What makes a nanobody fit the RNA methyltransferase RsmD: replacements tried round by round

The target is RsmD, the bacterial 16S rRNA (guanine(966)-N(2))-methyltransferase.

Target sequence: MKKMRLTGGVARGRPIKTPKGKTTRPLLSRIRKSLFDVIGDEIQRSHFLDLYSGSGAVGIEALSRAAERVIFVEKDMVSVHTIKENLAFCNFSSRSKIWQKDVLSFLPYLLEKERFDFVFIAPPYYQGLQDRTLDIIERKNIGKTRIIVQHSPREKVNLNRKEIKLFKQRRYGDTILSFLDGSYAQQAHNSPFPLSS
Starting nanobody, numbered straight along the chain: QVQLVESGGGLVQAGGSLRLSCAASGSIFSIEGMGWYRQAPGKQRELVAVIIKDLPPLYADSVEGRSTISSDNAKNTVYLQLSSLKPEDTAVYYCNADISLDSSPLVVYNYWGQGTQVTVSS

The predicted pose of the binder on its target:
Amino acid sequence: MKKMRLTGGVARGRPIKTPKGKTTRPLLSRIRKSLFDVIGDEIQRSHFLDLYSGSGAVGIEALSRAAERVIFVEKDMVSVHTIKENLAFCNFSSRSKIWQKDVLSFLPYLLEKERFDFVFIAPPYYQGLQDRTLDIIERKNIGKTRIIVQHSPREKVNLNRKEIKLFKQRRYGDTILSFLDGSYAQQAHNSPFPLSS
Amino acid sequence: QVQLVESGGGLVQAGGSLRLSCAASGSIFSIEGMGWYRQAPGKQRELVAVIIKDLPPLYADSVEGRSTISSDNAKNTVYLQLSSLKPEDTAVYYCNADISLDSSPLVVYNYWGQGTQVTVSS
């Protein structure tokens, strides 16, 4: 088996370890490259949130492509250890933080503490986790943020939303990446008062 | 390396009060968050109350107005005062903490206590 490798940026070609004893399905290098081709230069100096991080491959790719800061949220200790090792190997630890937490229980609090330019959502398939995660993001009204959701073409994900708008999809066999933007809804509501909610 | 030890559970009559405590021990550099969850028979574990660094305390709707979470940072201990107890509060109560193990905290680790039983009789 060929090792998963970073596809661009300062650490291009460096191998990425996957969590031992896990049957998780990492995002293939070809799909990850395509994701960052779509994001383009906007990744530079950005704050990136990698939810359900697994090996950390997506967040680490962002760091390699000059994201300023990446936060990883992953509840599984073996995966957390793998992310830590991958970050150290690439010398990215100083621009990173890893929270060993369940995403659904932690994300509401994290979004109160920090703002992000990008949020990547890649939970296990067929558990409704994409919708539940998007519900949290939409309720928090996080402003100018681009959201990327990895999901199966066989799983119904509610992408017709009021506060975040789908603007692109890419399909790669059994994987869809859906791109949503929160900036349009906020631009239409110029309120002179702080919102209570 | 890190241990969370709950205490203060037991049998209480409806309308009574209870004070739970949870002490964190071991190789701890800092605590980023600490609080309480509970699990009733046949139900999923749910948040009760949590203190997260730099945020106001958070309470579940089911205990809002009758619970107070507080901390003693010198002892790495969190307390939950729960009053006006109802039979529906019967559950195993678990301490949960987010802990940094060193001064350069790349990882914030999450730990669970073993739980303490609270039983509220009518």

Both the structures and the binding outcomes below were computed from models of the two proteins together; none of it was measured.

1. Round 1 was P105A + V108G, both in CDR3. Provided P105A + V108G was present, the binder's hold on the target was predicted to loosen badly, so the start stayed the parent. In the parent, V108 paired backbone to backbone with target I98 and Q100 and rested its side chain on target W99, while P105 only grazed target K97. The variant gave no reliable model, so there were no new contacts to read. Glycine has no side chain to cover W99 and makes a loop more flexible, which may have contributed, but the pair was not separated.

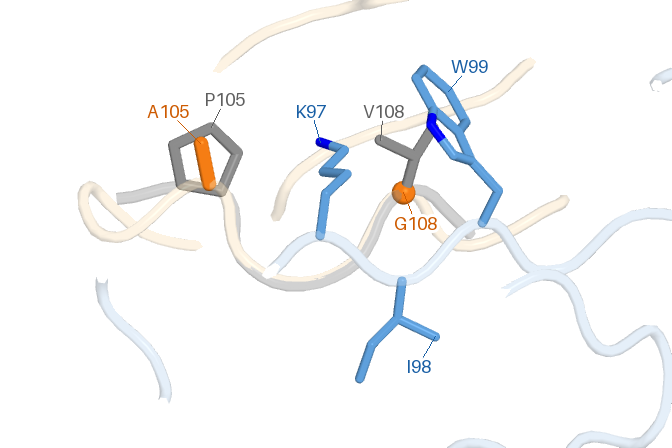
P105A and V108G beside target K97, I98 and W99, with the old side chains gray, the new ones orange and the target's residues blue. Each close-up shows one of several predicted models, with close polar atoms joined by dashes; a bond that most other predictions lack is treated as absent in the text.

2. Round 2 was L58Q + V108W, in CDR2 and CDR3. In the L58Q + V108W variant, the bond with the target was predicted to be about as strong as in the parent, which was kept. Q58 still lay against target Y109, as L58 had. W108 kept the backbone pairing with target I98 and Q100, stayed on W99 and also reached K97. Binder E32 gained a salt bridge with target K113. The extra contacts brought no predicted gain, and the contacts don't say why.

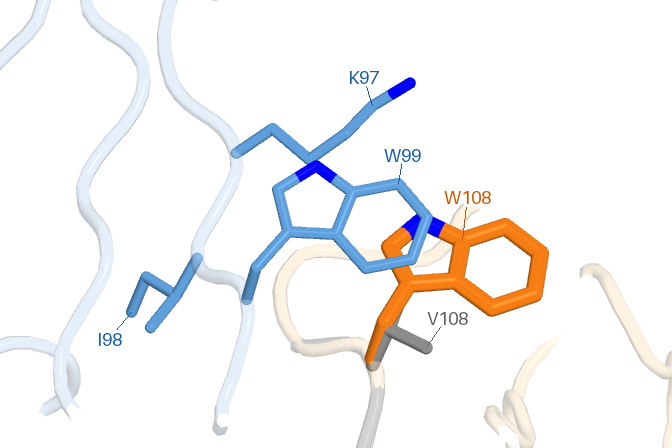
V108W beside target K97, I98 and W99.

3. Round 3 was L58M + N110L. I'd call L58M + N110L a clear loser for binding the target, as predicted, and the parent was unchanged. M58 covered target Y109 just as L58 had. At the end of CDR3, N110 had touched target Q100 and K101; L110 kept its backbone hydrogen bond to Q100 but lost K101. A greasy leucine probably suits a spot beside a charged lysine less well than a polar residue, though that seems a small change for so large a drop.

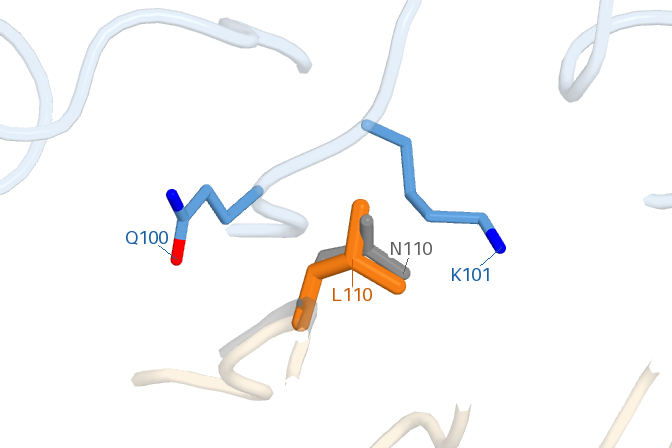
N110L beside target Q100 and K101.

4. Round 4 was I52M + N110D. For this binder, I52M + N110D was predicted to help binding, and both replacements were carried into the new parent. In CDR2, I52 had rested on target Y109; M52 lay on target W99 instead. D110 kept everything N110 had, the backbone hydrogen bond to Q100 included, and added a salt bridge with target K101. Placing a negative charge beside that lysine is a plausible reason for the gain, but I52M may have shared in it.

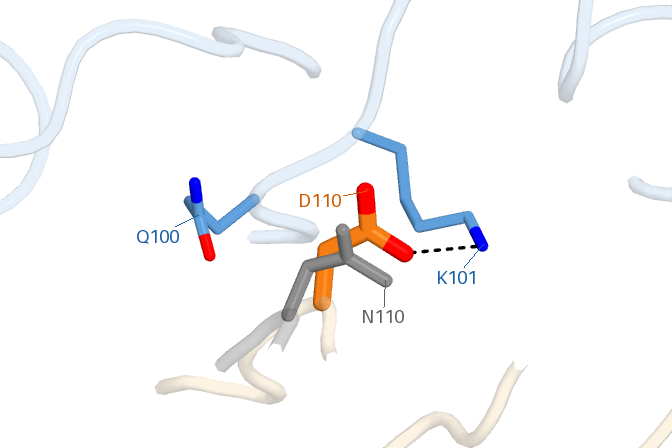
N110D beside target Q100 and K101.

5. Round 5 was M52G + L106R. If the binder underwent M52G + L106R, its complex with the target was predicted to form far less readily, so the parent stood. L106 had filled a patch made by target K84, L87, S93, S96 and I98. R106 kept only its backbone pairing with I98, and binder V107 lost touch with target V80. G52 gave up the cover on W99. Arginine's positive charge probably sat poorly near target K84 and K97, but the loss of M52 could also have hurt.

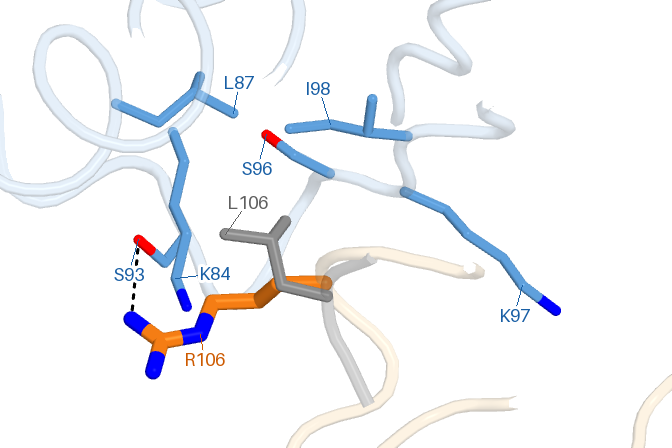
L106R beside target K84, L87, S93, S96, K97 and I98.

6. Round 6 was V50F + L106M. Provided V50F + L106M was present, the binder's hold on the target was predicted to loosen greatly, and the parent was retained. V50, in CDR2, had lain against target Y109; the larger F50 made no steady contact. M106 kept the backbone pairing with I98 but swapped the broad patch around K84 and L87 for K97. V107 again lost V80, and a new E32 salt bridge with target K113 did not make up for it. Phenylalanine may simply have been too bulky at 50, but this round alone can't separate the two.

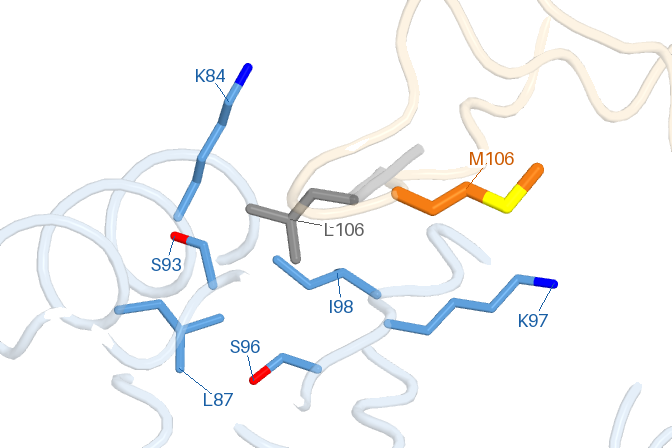
L106M beside target K84, L87, S93, S96, K97 and I98.

7. Round 7 was L106P + V108L. In the L106P + V108L variant, the bond with the target was predicted to be weaker than in the parent, which stayed in place. P106 held its backbone pairing with I98 but touched only S96 and K97, while L108 reproduced every listed contact of V108. New salt bridges, E32 to target K113 and binder D102 to target K84, were not enough. The shrunken contact at 106 is the likelier cause, since proline is a smaller, stiffer filler than leucine.

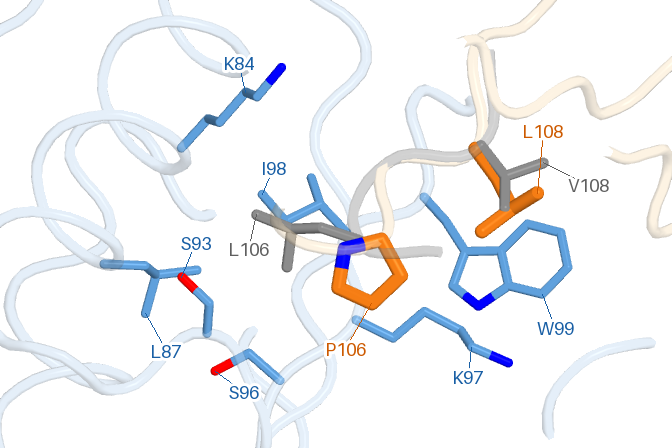
L106P and V108L beside target K84, L87, S93, S96, K97, I98 and W99.

8. Round 8 was G33N + P105G, in CDR1 and CDR3. I'd call G33N + P105G roughly neutral for binding the target, on the prediction, so neither was adopted. G33 had touched nothing steadily; N33 made a hydrogen bond to target Y109 and lay against it. G105 grazed K97 just as P105 had. Meanwhile M52 came off W99, and L106 lost K84 and L87. The new polar contact may have been offset by those losses.

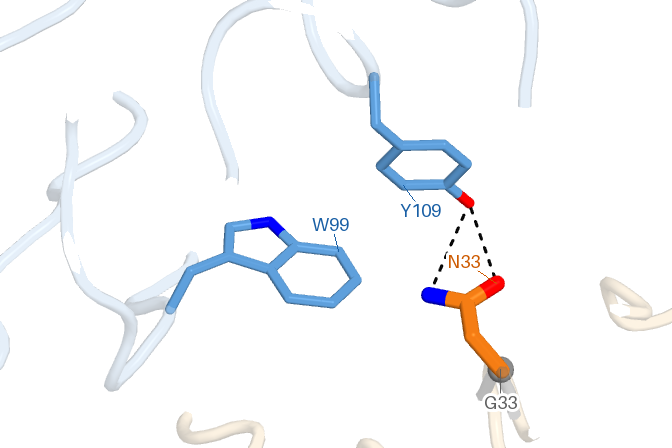
G33N beside target W99 and Y109.

9. Round 9 was D98Y + D102W, both in CDR3. For this binder, D98Y + D102W was predicted to hinder binding, and the parent was kept. D98 had touched target W99 and formed a salt bridge with K101. Y98 stayed on both residues but offered K101 a hydrogen bond in place of the charge pair. W102, like D102, had no steady contact. Binder N96 lost its hydrogen bond to K101, and D110 lost its packing on Q100. Bulk at 98 may have disturbed these neighbors.

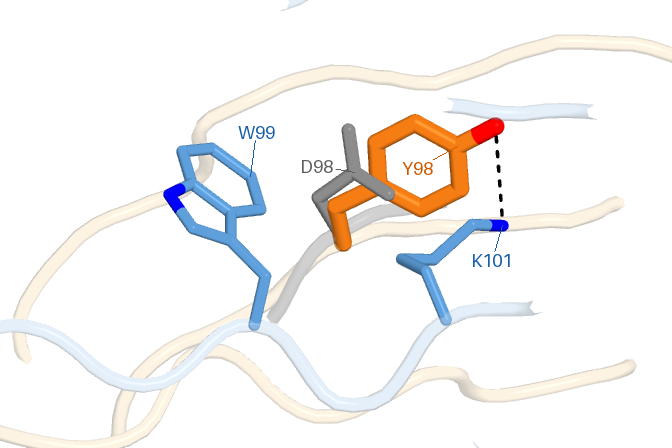
D98Y beside target W99 and K101.

10. Round 10 was L58K + L106M. If the binder underwent L58K + L106M, its complex with the target was predicted to form more readily, and both became part of the new parent. K58 stayed on target Y109 and added a salt bridge with E112, despite lying near the like-charged K140. M106 again traded the broad patch for K97 while keeping its I98 pairing, and P105 now covered K84. The opposite charges of K58 and E112 are a reasonable explanation. L106M had sunk with V50F in round 6, so it was evidently tolerable in this company.

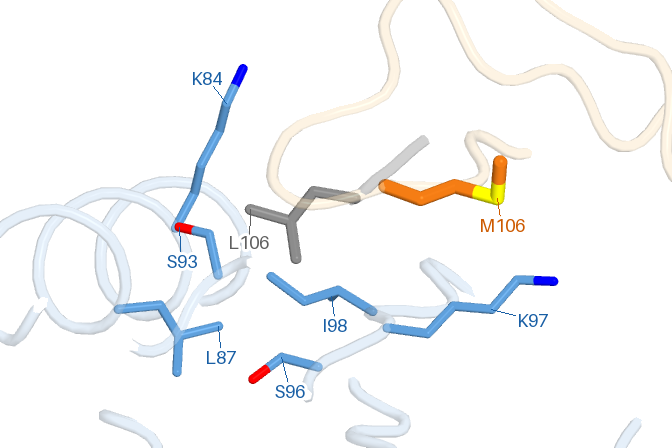
L106M beside target K84, L87, S93, S96, K97 and I98.

11. Round 11 was P105G + M106L. Provided P105G + M106L was present, the binder's hold on the target was predicted to stay about the same, so the parent was not replaced. P105 had rested on target K84, L87 and S93; G105 only grazed K97. L106 recovered S93, S96 and I98. N96 regained its hydrogen bond to K101, but E32 lost its salt bridge with K97 and K53 its backbone hydrogen bond to K113. Gains and losses seem to have balanced.

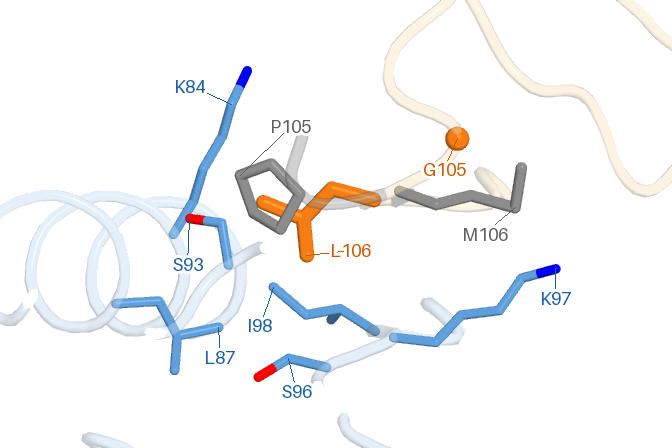
P105G and M106L beside target K84, L87, S93, S96, K97 and I98.

12. Round 12 was V50R + L55R, both in CDR2. In the V50R + L55R variant, the bond with the target was predicted to be weaker than in the parent, which remained. V50 had lain on target Y109; R50 ended up near the like-charged K101. L55 had covered E112 and K113, whereas R55 hardly met either. M52 also lost W99, and K58 its packing on Y109. Adding two positive charges to a lysine-rich surface probably cost more than E112 could repay.

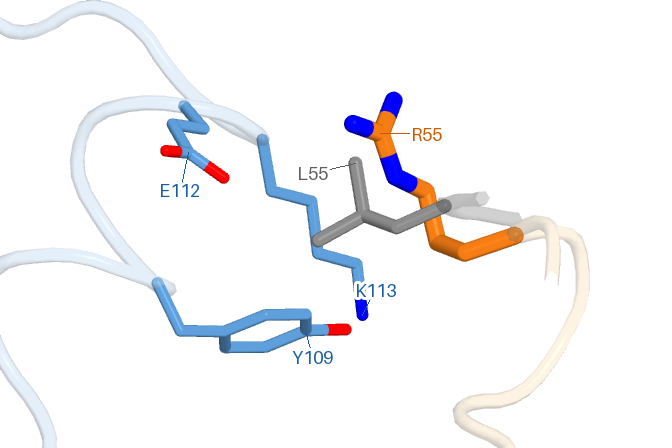
L55R beside target Y109, E112 and K113.

13. Round 13 was D98G + P105T. I'd call D98G + P105T a winner for binding the target, by prediction, and both were carried forward. That is surprising on the contacts: G98 gave up the salt bridge with K101 and the packing on W99, and T105 only grazed K97 where P105 had covered K84, L87 and S93. In return, N96 regained its hydrogen bond to K101, and M106 moved onto K84 and S93. D110 still paired with K101, which may be why D98 could be spared.

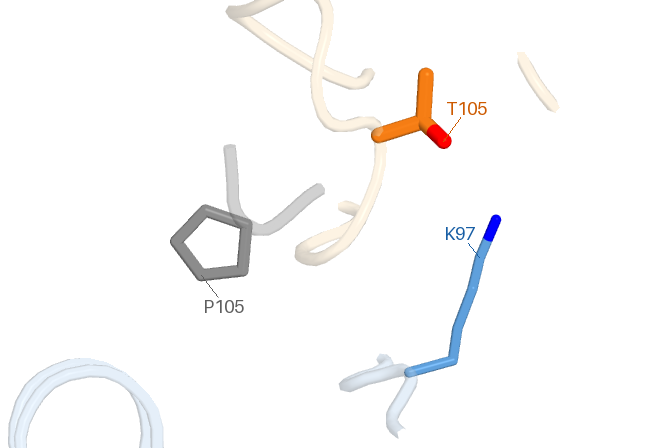
P105T beside target K97, with the old binder laid onto the new pose.

14. Round 14 was L55W + A97W. For this binder, L55W + A97W was predicted to hinder binding severely, and the parent was kept. L55 had rested on target K113, and A97, in CDR3, had grazed K101. With both tryptophans in, the model no longer settled on a dependable placement, so no contacts can be compared. Two large side chains may have been too much for the space, but which one did the harm is unknown.

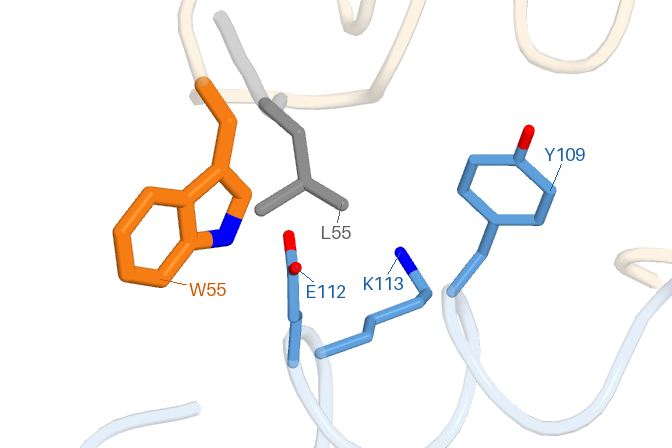
L55W beside target Y109, E112 and K113, with the variant laid onto the earlier design's pose.

15. Round 15 was Y109H + D110S. If the binder underwent Y109H + D110S, its complex with the target was predicted to form much less readily, so the parent held. Binder Y109 had lain on target M77; H109 left it for a hydrogen bond to Q100. D110 had joined Q100 through its backbone and K101 through a salt bridge, and S110 merely grazed Q100. Serine carries no charge to pair with K101, a likely part of the loss.

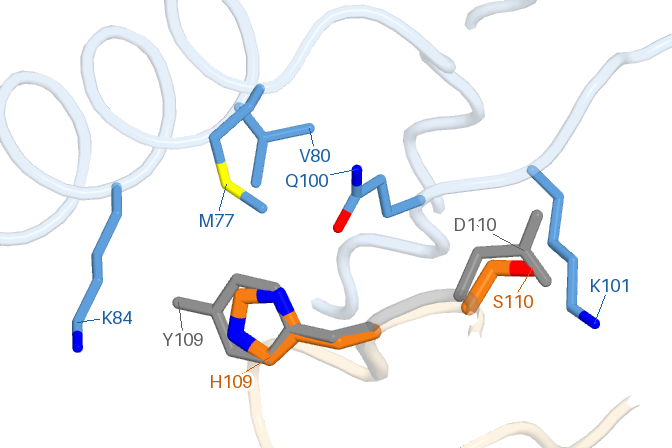
Y109H and D110S beside target M77, V80, K84, Q100 and K101.

16. Round 16 was T105S + V107I. Provided T105S + V107I was present, the binder's hold on the target was predicted to loosen, and the parent stayed. S105 grazed K97 exactly as T105 had. I107 kept V107's contacts with K84 and I98 and added V80. The one listed loss was L55 coming off K113, so the contacts don't really explain the result.

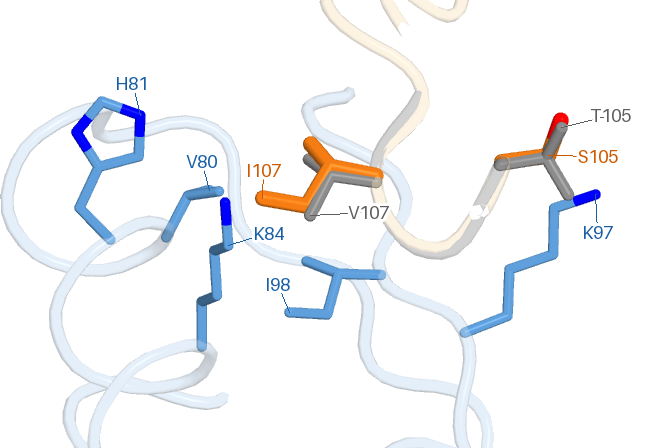
T105S and V107I beside target V80, H81, K84, K97 and I98.

The overall best was therefore the parent from round 13, carrying I52M, L58K, D98G, P105T, L106M and N110D. It was predicted to bind far better than the start.

Final sequence: QVQLVESGGGLVQAGGSLRLSCAASGSIFSIEGMGWYRQAPGKQRELVAVIMKDLPPKYADSVEGRSTISSDNAKNTVYLQLSSLKPEDTAVYYCNAGISLDSSTMVVYDYWGQGTQVTVSS

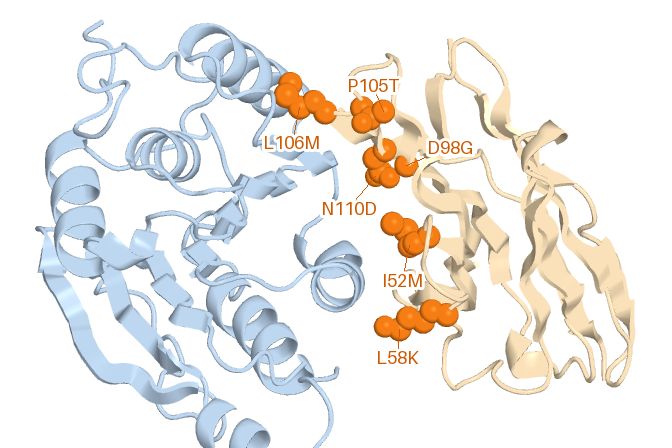
The whole final complex, with the target pale blue, the binder pale orange and the side chains that differ from the start as orange spheres.

What this target wants, as far as the predictions go, is a CDR3 that pairs its backbone with target I98 and Q100 and ends in a negative charge. At 110, aspartate facing K101 was favored, while leucine and serine both sat in losing pairs. At 106, the predictions favor a flexible, greasy side chain: methionine and leucine came out similar, and arginine and proline fell in losing pairs. At 108, valine served well, tryptophan brought nothing extra, and glycine was in a pair that collapsed. Tyrosine at 109 and valine at 107 are best left alone.

In CDR2, lysine at 58 can reach E112, and methionine at 52 can cover W99. Keep 50 and 55 modest and greasy, since phenylalanine or arginine at 50, and arginine or tryptophan at 55, all appeared in losing pairs. Positions 98 and 105 tolerated small residues, though the results at 105 depended on the partner. Avoid extra positive charge facing the target's lysines, and bulk where the fit is already close. Every round changed two residues at once, so treat these as leanings to test one replacement at a time.